The surface we are looking at belongs to a bacterial HEPN domain-containing protein. It is a mostly helical patch, where small and greasy side chains lie among charged ones, and a nanobody covers it with its three CDR loops and a little framework.

Here is the target: MANKQNAIEWLKKGYHDLSSARLLYAADHYTDTIANDLQQAIEKILKSFLAYENREIKRTHNLIEIYELVTSHIQIEEHHVRILAIATAYHAKDRYPGPVDLPPKEQVKEVLDFGEALFSKVCGILDVDEKEII

And the starting nanobody: QVQLVESGGGLVQAGGSLRLSCAASGFTFEPLLMYWYRQAPGKEREWVAAIFAGGGGKRYADSVKGRFTISRDNAKNTVYLQMNSLKPEDTAVYYCNVLVKVSRYGVEEYWGQGTQVTVSA

Predicted complex (target, then binder):
Amino acid sequence: MANKQNAIEWLKKGYHDLSSARLLYAADHYTDTIANDLQQAIEKILKSFLAYENREIKRTHNLIEIYELVTSHIQIEEHHVRILAIATAYHAKDRYPGPVDLPPKEQVKEVLDFGEALFSKVCGILDVDEKEII
Amino acid sequence: QVQLVESGGGLVQAGGSLRLSCAASGFTFEPLLMYWYRQAPGKEREWVAAIFAGGGGKRYADSVKGRFTISRDNAKNTVYLQMNSLKPEDTAVYYCNVLVKVSRYGVEEYWGQGTQVTVSA
Repeated sequence: MANKQNAIEWLKKGYHDLSSARLLYAADHYTDTIANDLQQAIEKILKSFLAYENREIKRTHNLIEIYELVTSHIQIEEHHVRILAIATAYHAKDRYPGPVDLPPKEQVKEVLDFGEALFSKVCGILDVDEKEII
Repeated sequence: QVQLVESGGGLVQAGGSLRLSCAASGFTFEPLLMYWYRQAPGKEREWVAAIFAGGGGKRYADSVKGRFTISRDNAKNTVYLQMNSLKPEDTAVYYCNVLVKVSRYGVEEYWGQGTQVTVSA
């Protein structure tokens, strides 16, 4: 029925992306790279609920769509749901060259802080020891 | 050039019903989140209802749960707020609010001009 180990595997992959974003942010790296890592981290962290339920994991990168699927597990304050919209945009679907458009560093920090809090909250909800992930 | 036009407000007796509409146009990208907010005289604007772009995940403020229903018609790019069992406390200007992806990394917020709802005792 519930598959905690499956959820742990998704949390591990999400943590790798989150850890990457944390390190790159501390190094004052290009924010588009950090943003991509943050989108991937949050996506995998949220999808861990679908993995926990042994549900089909949709290939979507839309974090709002994924959150909609997991609202039975986690409730995010409405003002923070807007951060999911910002992070969804971090998955750059447009592959055409154009002017360099870097996310603002202040915005990226807000999303990083949200991602850190989300990881800890999801581990708590799923009764996962963070030491098993790190 | 995104435009949001609310309609359906008016004067109604307590216990009555109104249906608000928000017609959206001018999108280059799909909306991500759609909201209804309201602002009563002398008070701060507060969220009332939210719906995800996919039509699910309907969420409501505690003060309106069970009385208001948010919905959308993707074919018409229109969001609705069905307001039943209206109370004088529901008197406010109601605003449509939309978050839209507008560029590779850009999300922009758009507001309508509002529609007045007045509920008489």

Every structure and binding effect is a prediction and may be mistaken. Numbering is sequential along each chain, with no antibody scheme. Edits are in the nanobody, and the residues they touch are the target's. The best design so far is the parent.

We begin with p.Leu32Arg in CDR1 and p.Gly57Arg in CDR2. The leucine rests on Ala85, and the glycine grazes Glu68. My prediction is that these edits weaken binding. No reliable pose emerges; perhaps arginine suits the small nonpolar contact poorly.

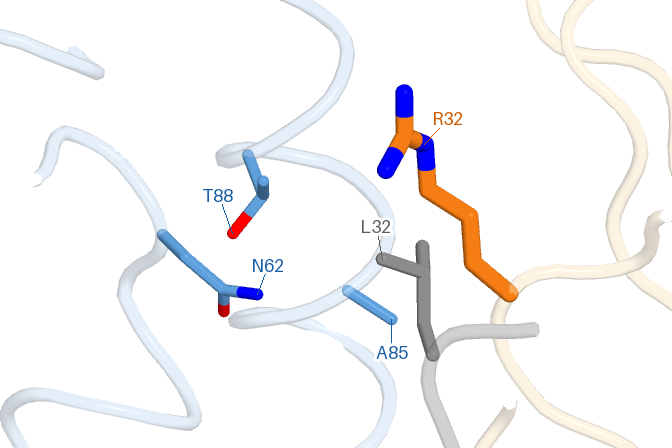
Here is p.Leu32Arg near target Ala85 and Thr88, with the old side chain gray, the new orange and the target blue. The close-ups each come from a single predicted structure, whose polar contacts are dashed; a bond that most other predictions lack is treated as absent in the text.

In CDR3, p.Tyr105Ile replaces a ring lying against Asp32, Tyr90 and Pro103, while p.Glu109Gln alters Arg82's salt-bridge partner. For predicted binding, this is neither gain nor loss, so the parent stays. Isoleucine keeps Tyr90 and Pro103, and glutamine hydrogen-bonds to Arg82, apparently adequate substitutes.

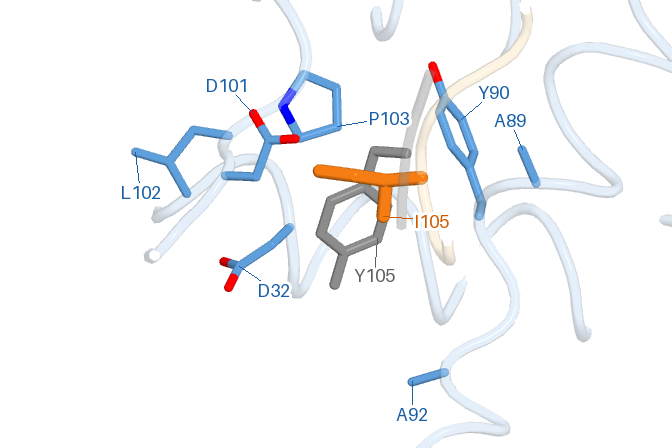
This is p.Tyr105Ile near target Tyr90 and Pro103.

Now p.Glu109Gln comes with p.Arg59Glu in CDR2, where the arginine forms a salt bridge with Glu78. The computed outcome is negative, with no dependable pose. Since the glutamine was tolerated before, I suspect repulsion between the new glutamate and Glu78.

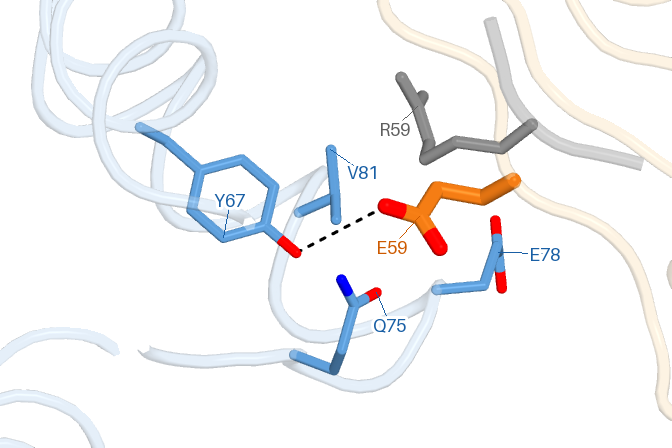
We see p.Arg59Glu near target Glu78.

Next, p.Tyr105Arg revisits that CDR3 ring, and p.Gly106Ala changes a neighbor without steady contacts. I expect stronger binding, and this becomes the parent. Arginine keeps the ring's partners and adds Ala92, while the nanobody's Ser103 hydrogen-bonds to Asp101. Positive charge may suit these acidic surroundings.

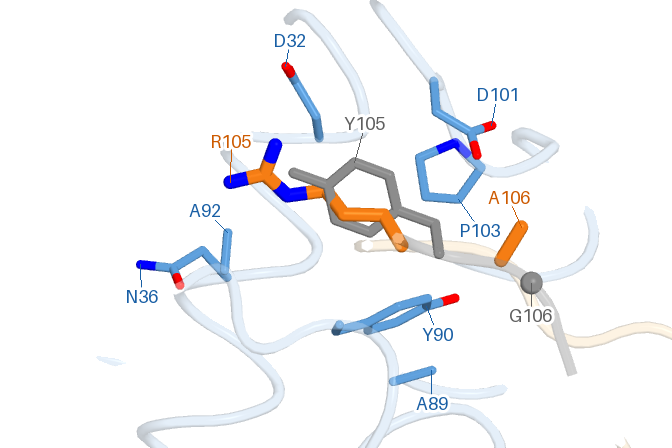
Here p.Tyr105Arg and p.Gly106Ala appear with target Asp32, Ala92 and Asp101.

Take p.Leu33Ile and p.Tyr35Pro in CDR1, with p.Arg59Ser. The leucine touches Ile64, Val81, Arg82 and Ala85; the tyrosine and arginine both bond to Glu78. In predicted binding, this is a long step backward. The placement becomes uncertain, plausibly because both bonds go and proline distorts the strand.

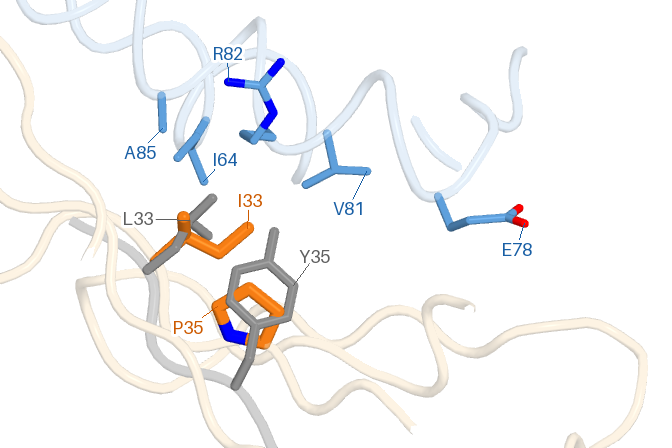
These are p.Leu33Ile and p.Tyr35Pro near target Glu78 and Val81.

Another variant combines p.Tyr35Met, at that Glu78 contact, with p.Phe52Leu in CDR2, over Ile64 and Glu68, and p.Lys101Ile in CDR3, on Ala89. The computed result is strongly negative, without a trustworthy pose. Methionine cannot reproduce tyrosine's hydrogen bond, which is one possible cause.

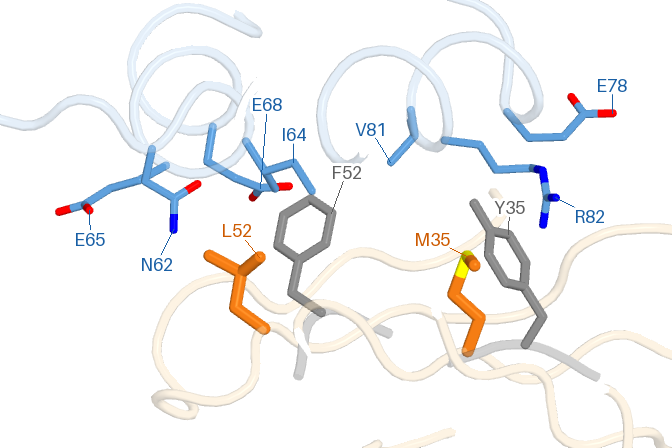
We see p.Phe52Leu and p.Tyr35Met near target Ile64 and Glu78.

Now p.Phe52Leu joins p.Leu99Tyr, p.Arg104Ser and p.Arg105Gly in CDR3. There, the leucine leans on Arg82, the first arginine brushes Asp94 and its surroundings, and the second lies against Asp32 and Tyr90. I predict much weaker binding. No convincing complex forms, and the cause cannot be singled out.

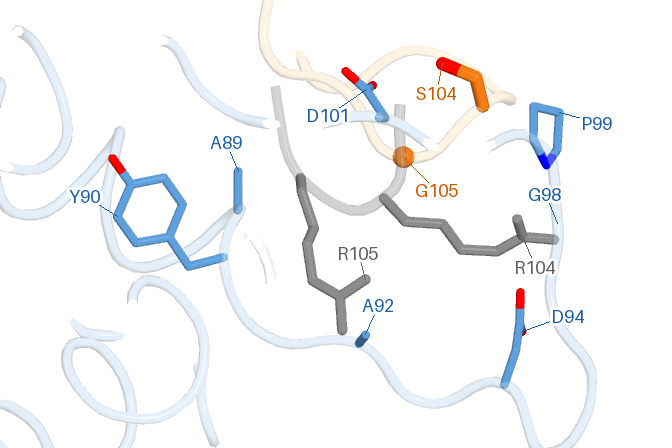
Here are p.Arg105Gly and p.Arg104Ser, overlaid on the parent's pose, near target Tyr90 and Asp94.

Within CDR2, we combine p.Phe52Leu, p.Gly56His, p.Gly57Thr and p.Arg59Tyr. Both glycines skim Glu68, the phenylalanine covers Ile64 and Glu68, and the arginine pairs with Glu78. Predicted binding improves, giving a new parent. Leucine also reaches Tyr67 and Val81, threonine hydrogen-bonds to Glu68, and tyrosine bonds to Tyr67 and the Ile76 backbone. Together these seem to outweigh the lost salt bridge.

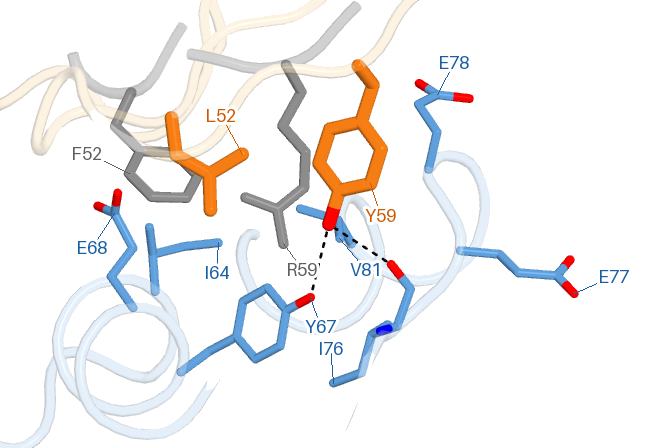
This shows p.Phe52Leu and p.Arg59Tyr with target Tyr67, Ile76 and Val81.

At the CDR3 tip come p.Arg104Ser, p.Arg105Gly and p.Ala106Gly. The arginines engage Asp94 and the area around Tyr90, while alanine grazes Ala89 and Asp101. Computed against the parent, binding is about flat, and the parent stays. Both arginines' contacts vanish, suggesting they contribute little here.

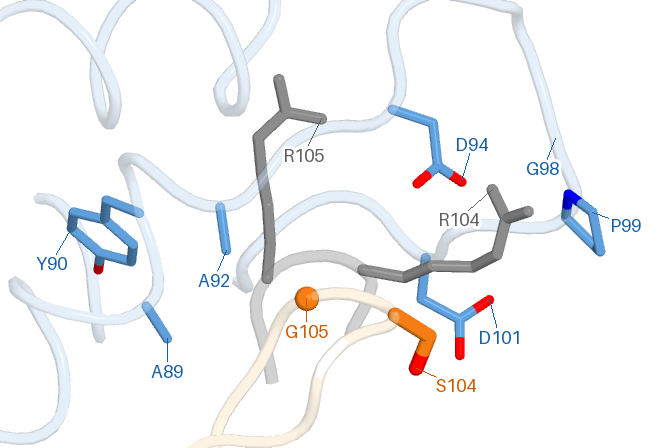
We see p.Arg105Gly and p.Arg104Ser near target Tyr90 and Asp94.

Consider p.Tyr35Ile, where the ring touches Glu78 and Arg82, with p.Ala106Ser, at that light CDR3 contact. My expectation is weaker binding. Serine behaves like alanine, but isoleucine retains only Arg82. Losing Glu78 probably outweighs the new hydrogen bonds elsewhere.

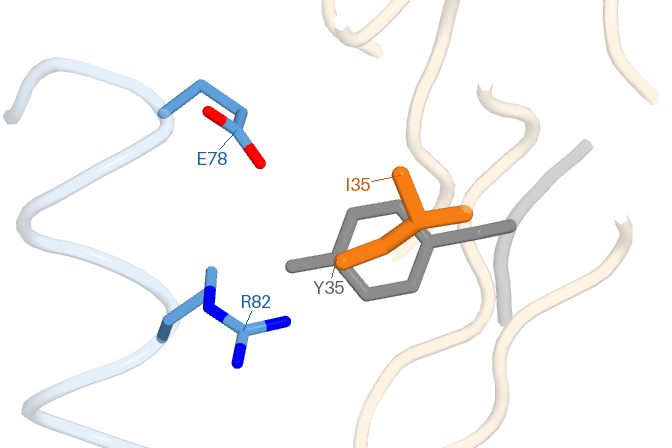
Here is p.Tyr35Ile with target Glu78 and Arg82.

Now come p.Leu32Phe, on Ala85 and Thr88; p.Tyr59Phe, at the Tyr67 and Ile76 bonds; and, in CDR3, p.Leu99Trp, on Arg82, and p.Val107His, on Ile86. For predicted binding, this is a major setback, with no credible pose. Added bulk and the missing hydroxyl are both suspects.

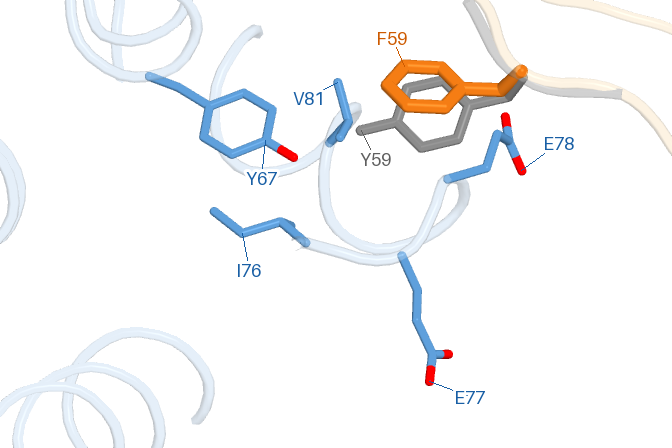
This is p.Tyr59Phe, overlaid on the parent's pose, near target Tyr67 and Ile76.

Then p.Leu52Phe restores the ring between Ile64 and Val81, p.Thr57Ile replaces a hydrogen-bond partner of Glu68, and p.Glu109His changes the Arg82 salt bridge. The computed outcome is sharply negative. Phenylalanine keeps the same neighbors and histidine bonds to Arg82, but isoleucine only presses against Glu68. Those lost hydrogen bonds may explain much of it.

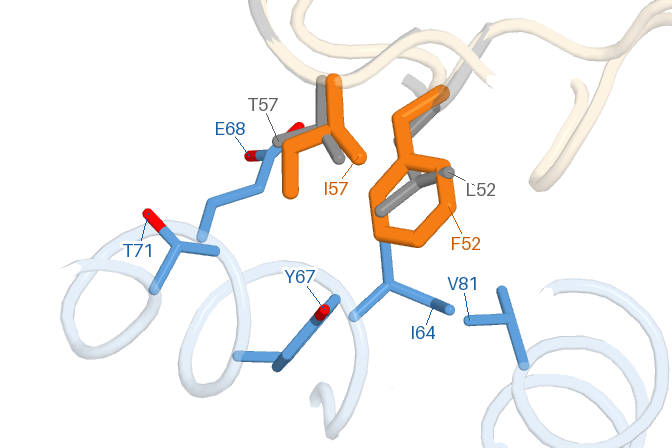
We see p.Leu52Phe and p.Thr57Ile near target Tyr67 and Glu68.

Next are p.Gly55Tyr and p.Gly56's return through p.His56Gly, at CDR2 positions that skim Glu68, plus p.Val102Phe at a CDR3 position without steady contacts. I predict stronger binding, and we carry these forward. Tyrosine lies across Glu65, Glu68 and Leu69 and hydrogen-bonds to Lys58 and Glu65. Both CDR2 backbones now bond to Glu68, and the phenylalanine stays clear, so CDR2 likely supplies the gain.

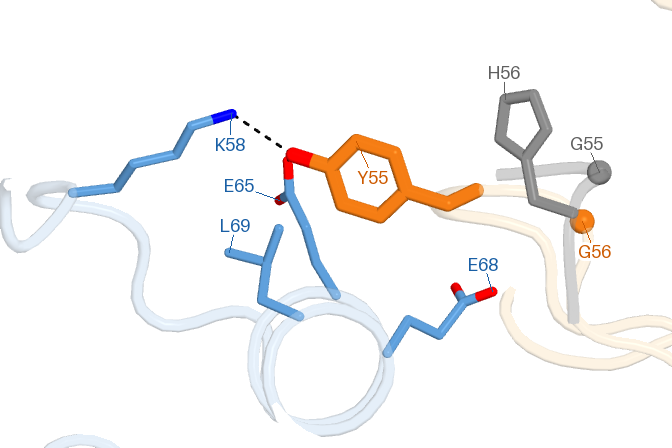
Here are p.Gly55Tyr and p.His56Gly, with the old binder overlaid, near target Lys58 and Glu68.

We return to p.Arg104Ser and p.Arg105Gly. In this parent, the first arginine pairs with Asp101, and the second bonds to Asn36 and the Tyr90 backbone. In predicted binding, this is a step backward. The replacements make only glancing contacts; these arginines apparently matter more in this setting.

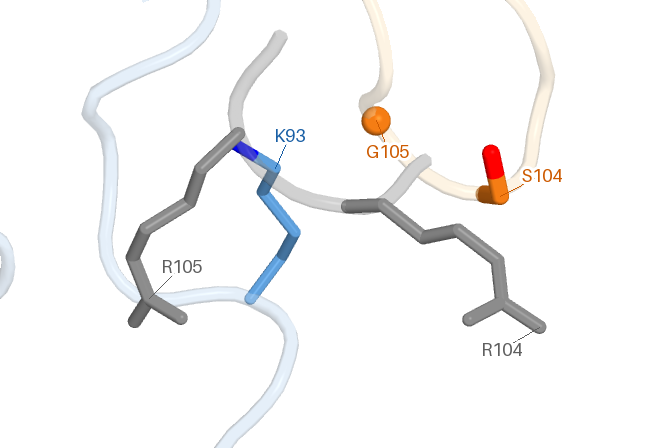
This shows p.Arg105Gly and p.Arg104Ser, with the old binder overlaid, near target Lys93.

Now p.Arg105Gly, at those same contacts, accompanies p.Leu99Tyr, on Arg82, and p.Thr28Gly, at a CDR1 position without steady contacts. The computed outcome is positive, making this the parent. The new tyrosine spans Arg82 and Ala85, and the nanobody's Tyr35 shifts its bond to the Glu78 backbone. Broader packing may help, though with the Arg82 salt bridge also gone, contacts explain this incompletely.

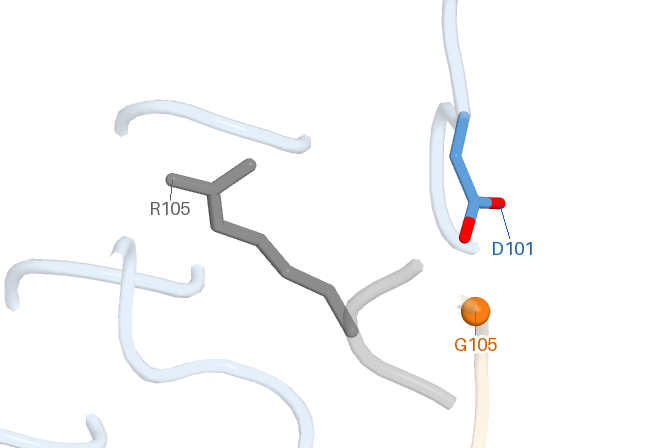
We see p.Arg105Gly, with the old binder overlaid, near target Asp101.

Take p.Tyr55Asp, where the ring covers Glu65, Glu68 and Leu69, with p.Val107Asn, where valine meets Ala85, Ile86 and Ala89. I expect far weaker binding. The pose is unresolved, plausibly because aspartate faces acids and asparagine faces a greasy patch.

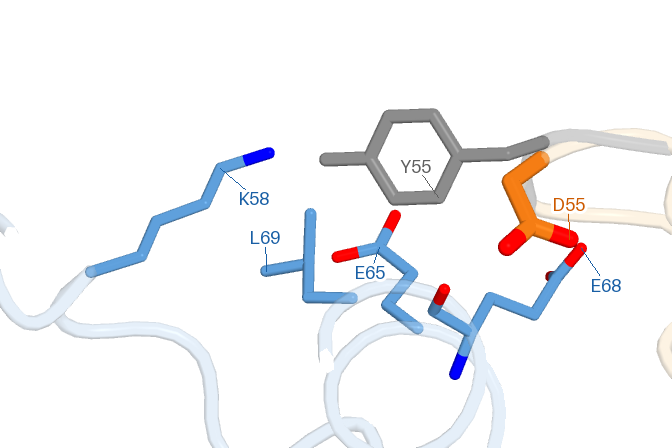
Here is p.Tyr55Asp, overlaid on the parent's pose, near target Glu65 and Glu68.

Then p.Tyr35Phe removes the hydroxyl bonded to the Glu78 backbone, and p.Tyr99Ser removes the ring on Arg82 and Ala85. Predicted binding falls far behind the parent's. Phenylalanine touches Glu78 and Arg82 without hydrogen-bonding, and serine makes no steady contact. Either loss could loosen the interface.

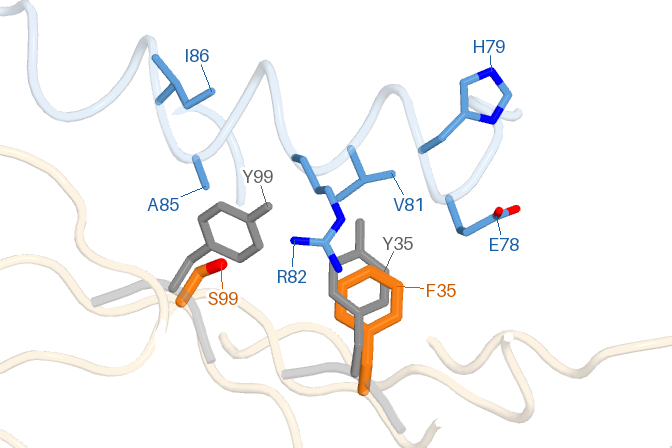
These are p.Tyr35Phe and p.Tyr99Ser near target Glu78, Arg82 and Ala85.

The best design, predicted to bind far better than the start, is the variant that introduced p.Thr28Gly, p.Leu99Tyr and p.Arg105Gly together: QVQLVESGGGLVQAGGSLRLSCAASGFGFEPLLMYWYRQAPGKEREWVAAILAGYGTKYYADSVKGRFTISRDNAKNTVYLQMNSLKPEDTAVYYCNVYVKFSRGAVEEYWGQGTQVTVSA

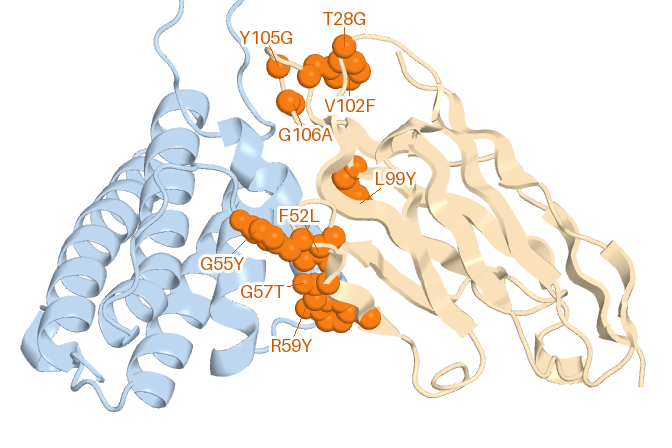
The whole complex shows the target pale blue, the nanobody pale orange and side chains changed from the start as orange spheres.

So what does this target want? With edits always grouped, individual credit remains an inference. The predictions favor a CDR2 wrapped around the target's Glu68, using backbone hydrogen bonds and the nanobody's Thr57. They favor nonpolar side chains at nanobody positions 32, 33, 52 and 107, over the target's Ile64, Val81, Ala85 and Ile86. Tyrosines at nanobody positions 35, 55 and 59 supply hydroxyls for hydrogen bonding, and Tyr99 adds a broad ring against the target's Arg82. The CDR3 tip is more negotiable, depending on the parent.

The predictions argue against acids facing the target's glutamates, polar groups on its greasy patch, and removing the hydroxyls at nanobody positions 35, 57 and 59.